# Side-chain requirements for a nanobody against acylphosphatase

The target is an acylphosphatase from Roseobacteraceae.

Target sequence: MSEIMSARIHLTGHVESPDFPRWIARHAHKLGLDHVTTEQVPSGLQVTAVGAEEMLQALALGMSLGPESVLVETMTITTAACARQGR

Starting nanobody, numbered sequentially along the chain: QVQLVESGGGMVQPGGSLRLSCAASGFTFSNGPMSWVRRAPGKGPEWVSYIASSSGFTDYADSVKGRFTISRDNAKNTLYLQMNSLKPEDTALYYCARGYRGPNGGFGFIWGQGTQVTVSS

All structures and binding outcomes described here are computed predictions, with no measured affinity behind them.

## Aromatic contacts of CDR2 and CDR3

The first trial gives the binder arginine in place of Tyr50, tyrosine in place of Ala52 and histidine in place of Phe57. Predicted binding is greatly reduced against the starting design, which remains the reference, the best design so far. In CDR2, Tyr50 hydrogen-bonds to the backbone of target Glu54 and rests against target Met55 and Ala58, while Phe57 also covers Met55. The variant cannot be placed reliably; added charge and crowding may both disturb this patch.

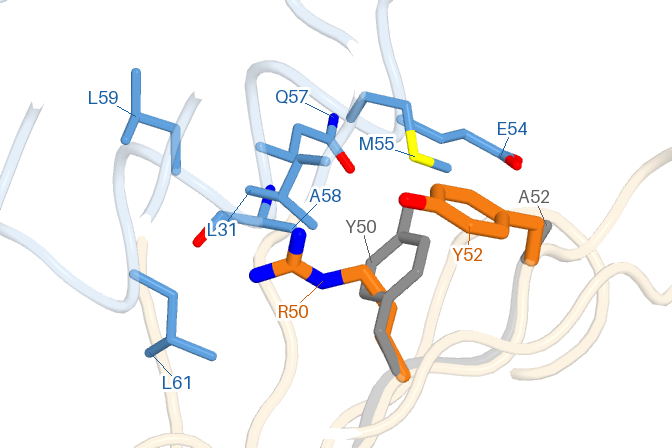
Arginine in place of Tyr50 and tyrosine in place of Ala52, overlaid on the reference pose near target Glu54, Met55 and Ala58, with old side chains gray, new ones orange and target residues blue. Here and below, any dashes link polar atoms that lie close in one sampled model; the text counts only contacts that most of the models share.

With threonine in place of Phe107, in CDR3, predicted binding is reduced. The phenyl ring lies against target Glu53, Leu56, Gln57, Ile77 and Thr79. Although the variant's pose is uncertain, this single substitution suggests that a small polar side chain cannot cover so broad a surface.

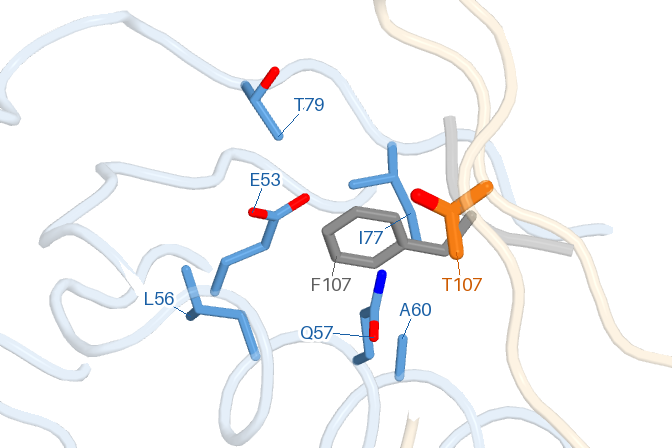
Threonine in place of Phe107, beside target Leu56, Gln57, Ile77 and Thr79.

Tryptophan in place of Tyr50, paired with glycine in place of Asp59, reduces predicted binding. Within CDR2, Asp59 only grazes target Lys30, whereas Tyr50 supplies both packing and a hydrogen bond. No dependable pose emerges, but the larger indole may fit poorly, or glycine may loosen the backbone.

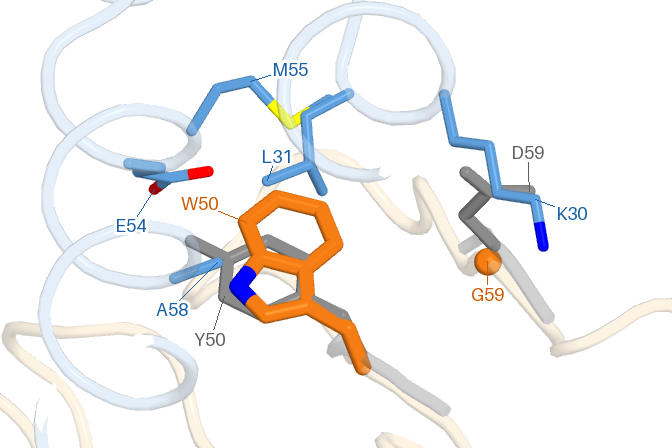
Tryptophan in place of Tyr50 and glycine in place of Asp59, near target Lys30, Glu54, Met55 and Ala58.

The next trial combines glycine in place of Ser53, glutamine in place of Gly99, histidine in place of Tyr100 and glutamate in place of Gly106. Predicted binding is reduced. Ser53 of CDR2 hydrogen-bonds to target Glu54 through both backbone and side chain, while the three CDR3 residues merely brush target Gln57 or Ile77. Losing the hydroxyl or enlarging the glycines could be responsible, but the new contacts are unresolved.

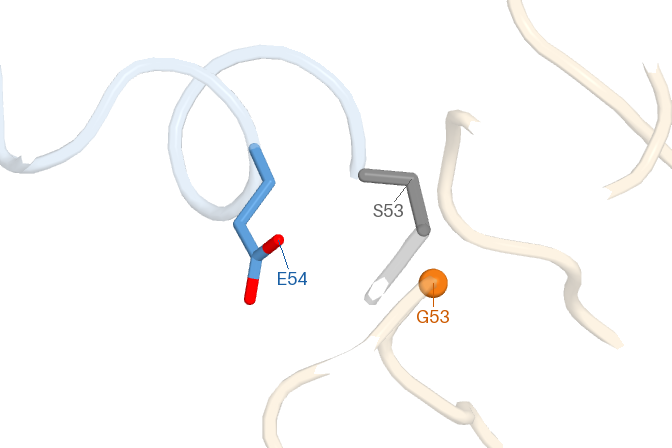
Glycine in place of Ser53, opposite target Glu54.

## CDR1 and CDR3 along the target helix

Leucine in place of Pro33 and serine in place of Met34, both in CDR1, improve predicted binding and enter the reference. Pro33 sits against target Glu54 and Gln57; Leu33 meets target Gln57 and Ala58 and adds a backbone hydrogen bond to Gln57. Elsewhere, binder Ala52, Phe107 and Phe109 gain packing, while Trp47 loses target His27. Removing proline's ring may let the loop settle onto the helix, although an indirect contribution from position 34, which makes no persistent contact, remains possible.

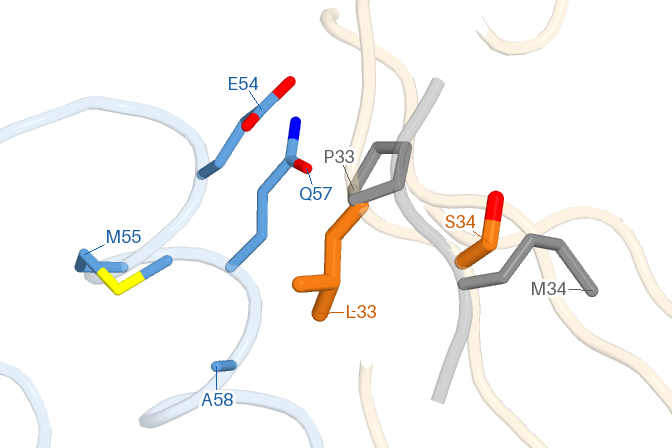
Leucine in place of Pro33 and serine in place of Met34, with target Glu54, Gln57 and Ala58.

With tyrosine in place of Asn31, aspartate in place of Phe57 and leucine in place of Gly102, predicted binding is essentially unchanged, and the reference stands. Asn31 only skims target Glu54, whereas Tyr31 packs against target Glu53 and hydrogen-bonds to it. Asp57 gives up the contact with target Met55, and position 102 remains unengaged. Gains and losses may cancel, or each may simply be small.

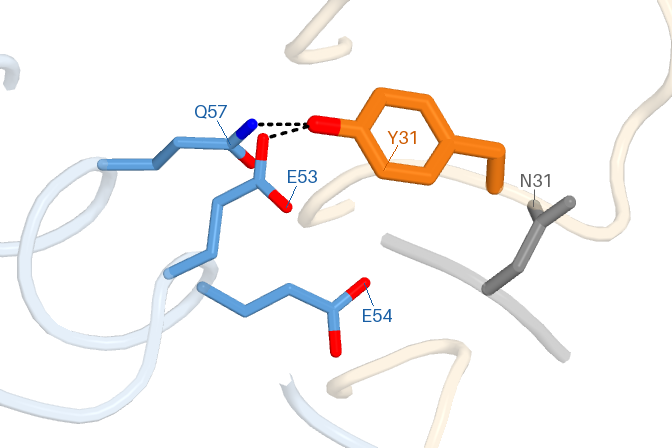
Tyrosine in place of Asn31, near target Glu53, Glu54 and Gln57.

Tested alone, tyrosine in place of Asn31 leaves predicted binding about the same and is not retained. Here the ring makes only glancing contact with target Met1 and Glu54. Its hydrogen bond to target Glu53 therefore appears to depend on the surrounding sequence.

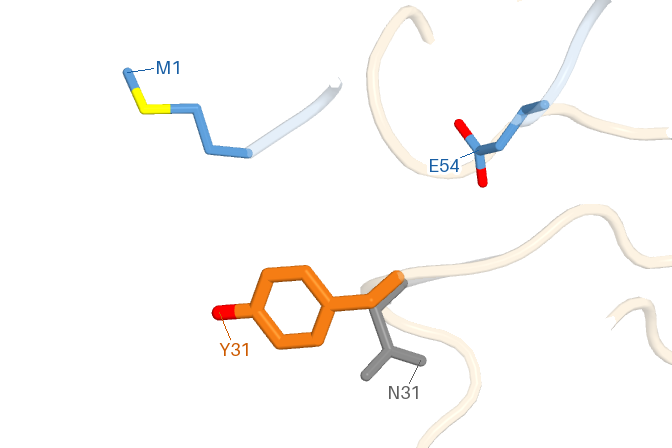
Tyrosine in place of Asn31, beside target Met1 and Glu54.

Tyrosine in place of Gly102 improves predicted binding and is carried forward. Neither residue holds a steady contact with the target, so direct contacts do not explain the gain. Nearby, a backbone hydrogen bond to target Thr79 passes from Gly105 to Gly106, and Phe107 exchanges target Met5 and Glu53 for Ala60. Replacing a flexible glycine may alter the preferred shape of CDR3.

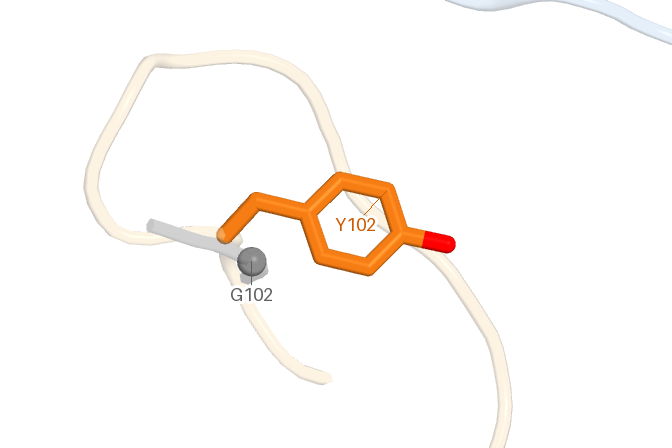
Tyrosine in place of Gly102, with no target residue near enough to be drawn.

Phenylalanine in place of Leu33, histidine in place of Arg101 and alanine in place of Phe107 together reduce predicted binding sharply. In the reference, Leu33 fits against target Glu54, Gln57 and Ala58, Arg101 forms salt bridges with target Glu3 and Glu53, and Phe107 spans helix and strand. The variant has no trustworthy pose, and the effects of added bulk, lost charge and a lost ring cannot be separated.

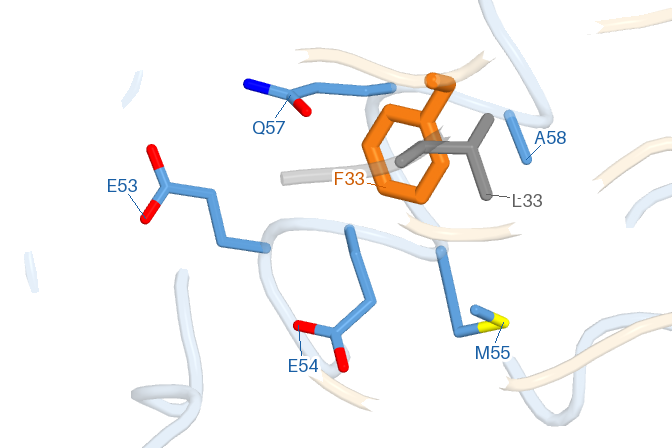
Phenylalanine in place of Leu33, facing target Glu54, Gln57 and Ala58.

The following trial introduces serine in place of Phe29, tyrosine in place of Asn31 and alanine in place of Gly99. Predicted binding is improved, and all three join the reference. Tyr31 now hydrogen-bonds to target Glu53 and Gln57 and leans on Glu54, while the Ala99 methyl group turns a marginal contact with target Gln57 into packing. Position 29 has no lasting contact before or after. Since Tyr31 alone is neutral on an earlier reference, the gain probably involves at least one of its companions.

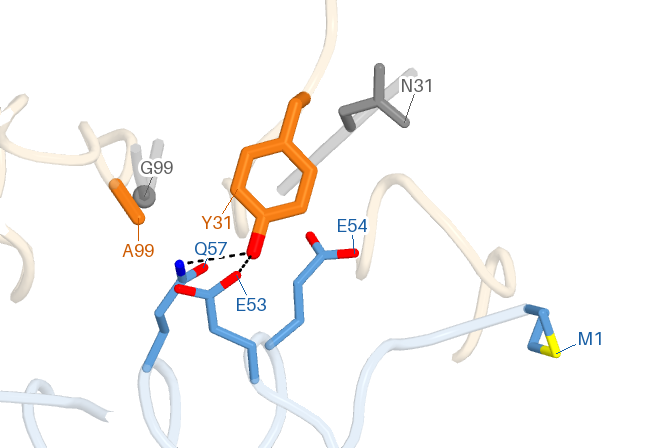
Tyrosine in place of Asn31 and alanine in place of Gly99, with target Glu53, Glu54 and Gln57.

With glutamine in place of Gly32, serine in place of Leu33 and histidine in place of Ser53, predicted binding is reduced. Gln32 packs against target Gln57 and Ser33 hydrogen-bonds to it, but the leucine's packing and backbone bonds disappear. His53 keeps only the backbone bond to target Glu54, and Tyr31 loses its contacts. New polar interactions, including a salt bridge from Asp59 to target Lys30, apparently fail to compensate.

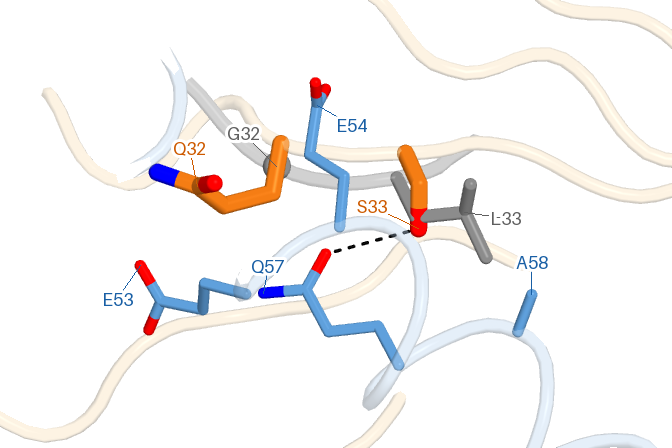
Serine in place of Leu33 and glutamine in place of Gly32, near target Glu54, Gln57 and Ala58.

## Charged and nonpolar contacts of CDR3

Phenylalanine in place of Tyr31, glycine in place of both Ser35 and Ser53, and lysine in place of Phe109 greatly reduce predicted binding. Phe109 normally lies against target Gln57, Leu61 and Met75, a largely nonpolar surface likely to disfavor a charge. The substitutions also remove hydroxyls that bond to target Glu53, Glu54 and Gln57, whereas Ser35 scarcely reaches target Leu61. The variant's placement is unreliable, and no single cause can be assigned.

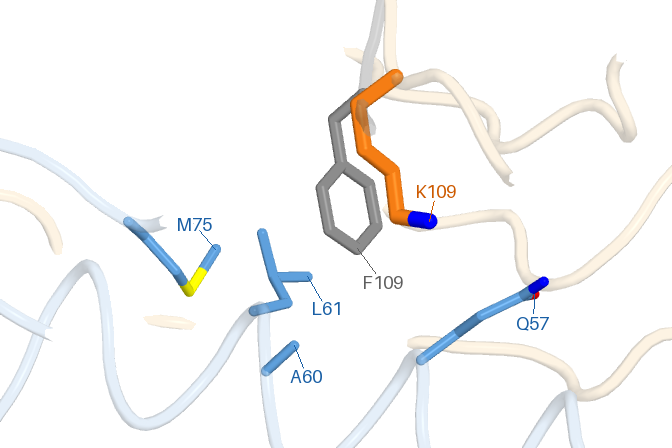
Lysine in place of Phe109, overlaid on the reference pose beside target Gln57, Leu61 and Met75.

When the binder carries methionine in place of Phe57, leucine in place of Arg101 and alanine in place of Gly105, predicted binding is severely reduced. Met57 preserves packing with target Met55, and position 105 stays marginal at target Thr79. Leu101, however, forfeits the salt bridge to target Glu53, and Tyr31 loses its contacts too. A nonpolar residue facing that carboxylate is a plausible cause, though it is not isolated.

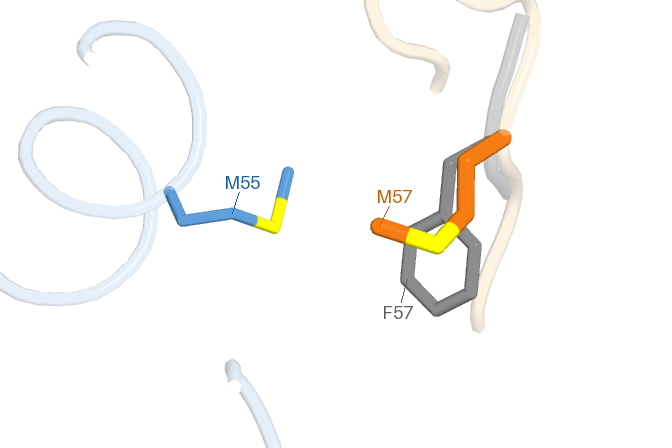
Methionine in place of Phe57, next to target Met55.

Serine in place of both Tyr31 and Arg101, with threonine in place of Ser55, leaves predicted binding roughly level, so the reference is kept. Ser31 loses the tyrosine's contacts, position 55 remains free, and Ser101 replaces the salt bridge to target Glu53 with a hydrogen bond. Read alongside the preceding trial, this suggests that a polar partner at binder position 101 matters more than a positive charge or the Tyr31 ring.

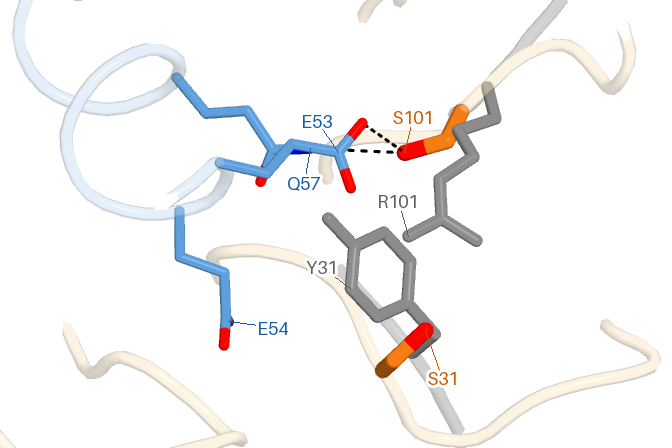
Serine in place of both Tyr31 and Arg101, with target Glu53, Glu54 and Gln57.

## The CDR2 face

The next trial sets threonine in place of Ser55, aspartate in place of Phe57, isoleucine in place of Asp59 and histidine in place of Tyr100. Predicted binding is improved, and the variant becomes the reference. Unlike the unengaged Asp59, Ile59 packs against target Lys30, Leu31 and Met55, covering the methionine that Asp57 releases. Binder Trp47 and Tyr50 also gain contacts with target His27, while Thr55 and His100 make no stable contact. Hydrophobic packing by Ile59 is the likeliest explanation, but it is not tested alone.

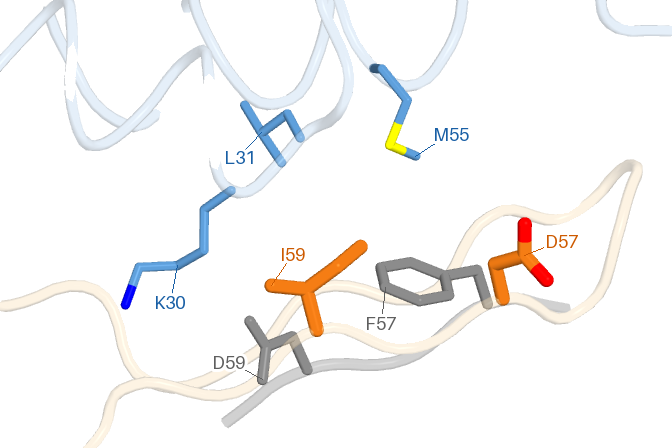
Isoleucine in place of Asp59 and aspartate in place of Phe57, near target Lys30, Leu31 and Met55.

Proline in place of Tyr50, threonine in place of Ser53 and leucine in place of Gly105 bring a large reduction in predicted binding. Tyr50 by now nests among target His27, Leu31, Ala58 and Leu61, hydrogen-bonding to His27 and the Ala58 backbone. Proline retains none of this and may also distort the strand. Thr53 loses the bonds to target Glu54, and Leu105 adds only faint contact with target Ile77 to Thr79, so the damage probably lies in CDR2.

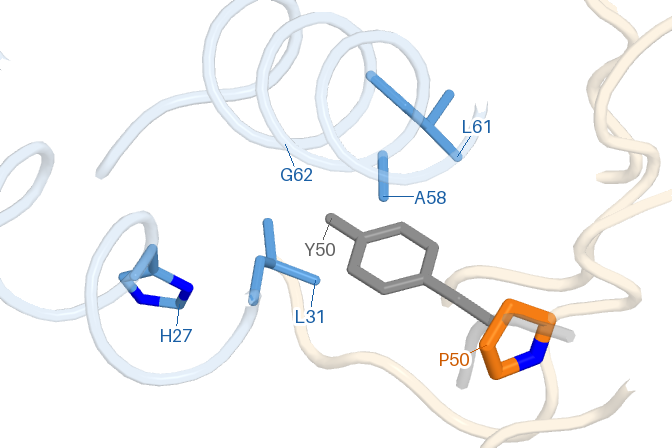
Proline in place of Tyr50, among target His27, Leu31, Ala58 and Leu61.

## CDR3 between helix and strand

With valine in place of Gly32, asparagine in place of Phe107 and arginine in place of Phe109, predicted binding is strongly reduced. The two rings together cover target Gln57, Ala60, Leu61, Ile77 and Thr79, whereas Gly32 lightly touches target Glu54 and Gln57. Polar replacements probably suit the rings' hydrophobic patch poorly, although the variant yields no reliable pose and valine may also crowd CDR1.

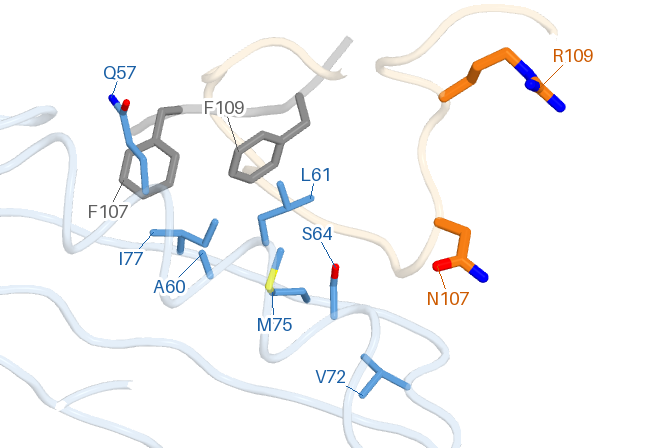
Asparagine in place of Phe107 and arginine in place of Phe109, overlaid on the reference pose near target Gln57, Ala60, Leu61 and Ile77.

Proline in place of Ala52 and arginine in place of Phe107 greatly reduce predicted binding. Pro52 keeps the alanine's packing with target Glu54 and adds Met55. Arg107 forms a salt bridge with target Glu53 and still reaches Ile77, but abandons Gln57, Ala60 and Thr79. Backbone strain from proline cannot be excluded, yet the result agrees with every other replacement of Phe107 and suggests that an ion pair does not make up for the ring.

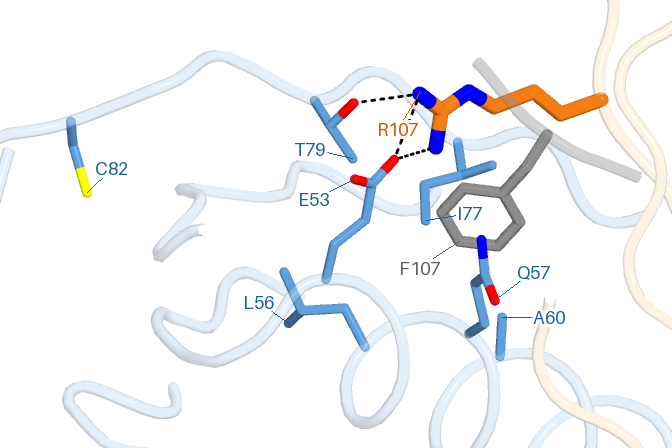
Arginine in place of Phe107, with target Glu53, Gln57, Ala60, Ile77 and Thr79.

## The assembled interface

The best design overall is the reference established with Ile59, and its predicted binding is greatly improved over the start. It carries Ser29, Tyr31, Leu33, Ser34, Thr55, Asp57, Ile59, Ala99, His100 and Tyr102.

Final sequence: QVQLVESGGGMVQPGGSLRLSCAASGFTSSYGLSSWVRRAPGKGPEWVSYIASSTGDTIYADSVKGRFTISRDNAKNTLYLQMNSLKPEDTALYYCARAHRYPNGGFGFIWGQGTQVTVSS

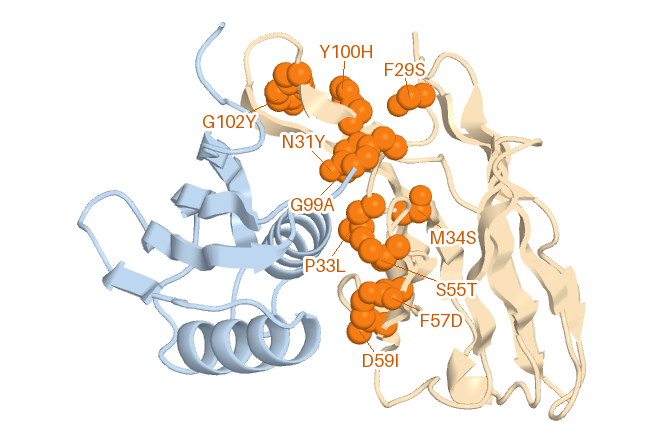
The final complex, with the target pale blue, the binder pale orange and side chains that differ from the start as orange spheres.

The predictions favor a binder that covers the nonpolar surface along the target's Glu53 to Leu65 helix and its neighbors. Binder Phe107 and Phe109 supply aromatic packing on one side, and Tyr50 and a hydrophobic Ile59 cover the other, with Leu33 and a small Ala99 against target Gln57. Framework Val37, Pro45 and Trp111 meet target Leu65 or Leu61, but are not varied. The target's acidic residues are best served by polar partners: binder Ser53, assisted by Ser54, for Glu54, and a hydrogen-bond donor such as arginine or serine at binder position 101 for Glu53. Binder Tyr102 is favored without steady contact, while positions 31 and 57 appear more tolerant.

Although most of the evidence comes from combined substitutions, the predictions disfavor small or polar replacements for the binder's Phe107, positive charge at 109, a nonpolar residue at 101, and the tested departures from Leu33, Tyr50 and Ser53.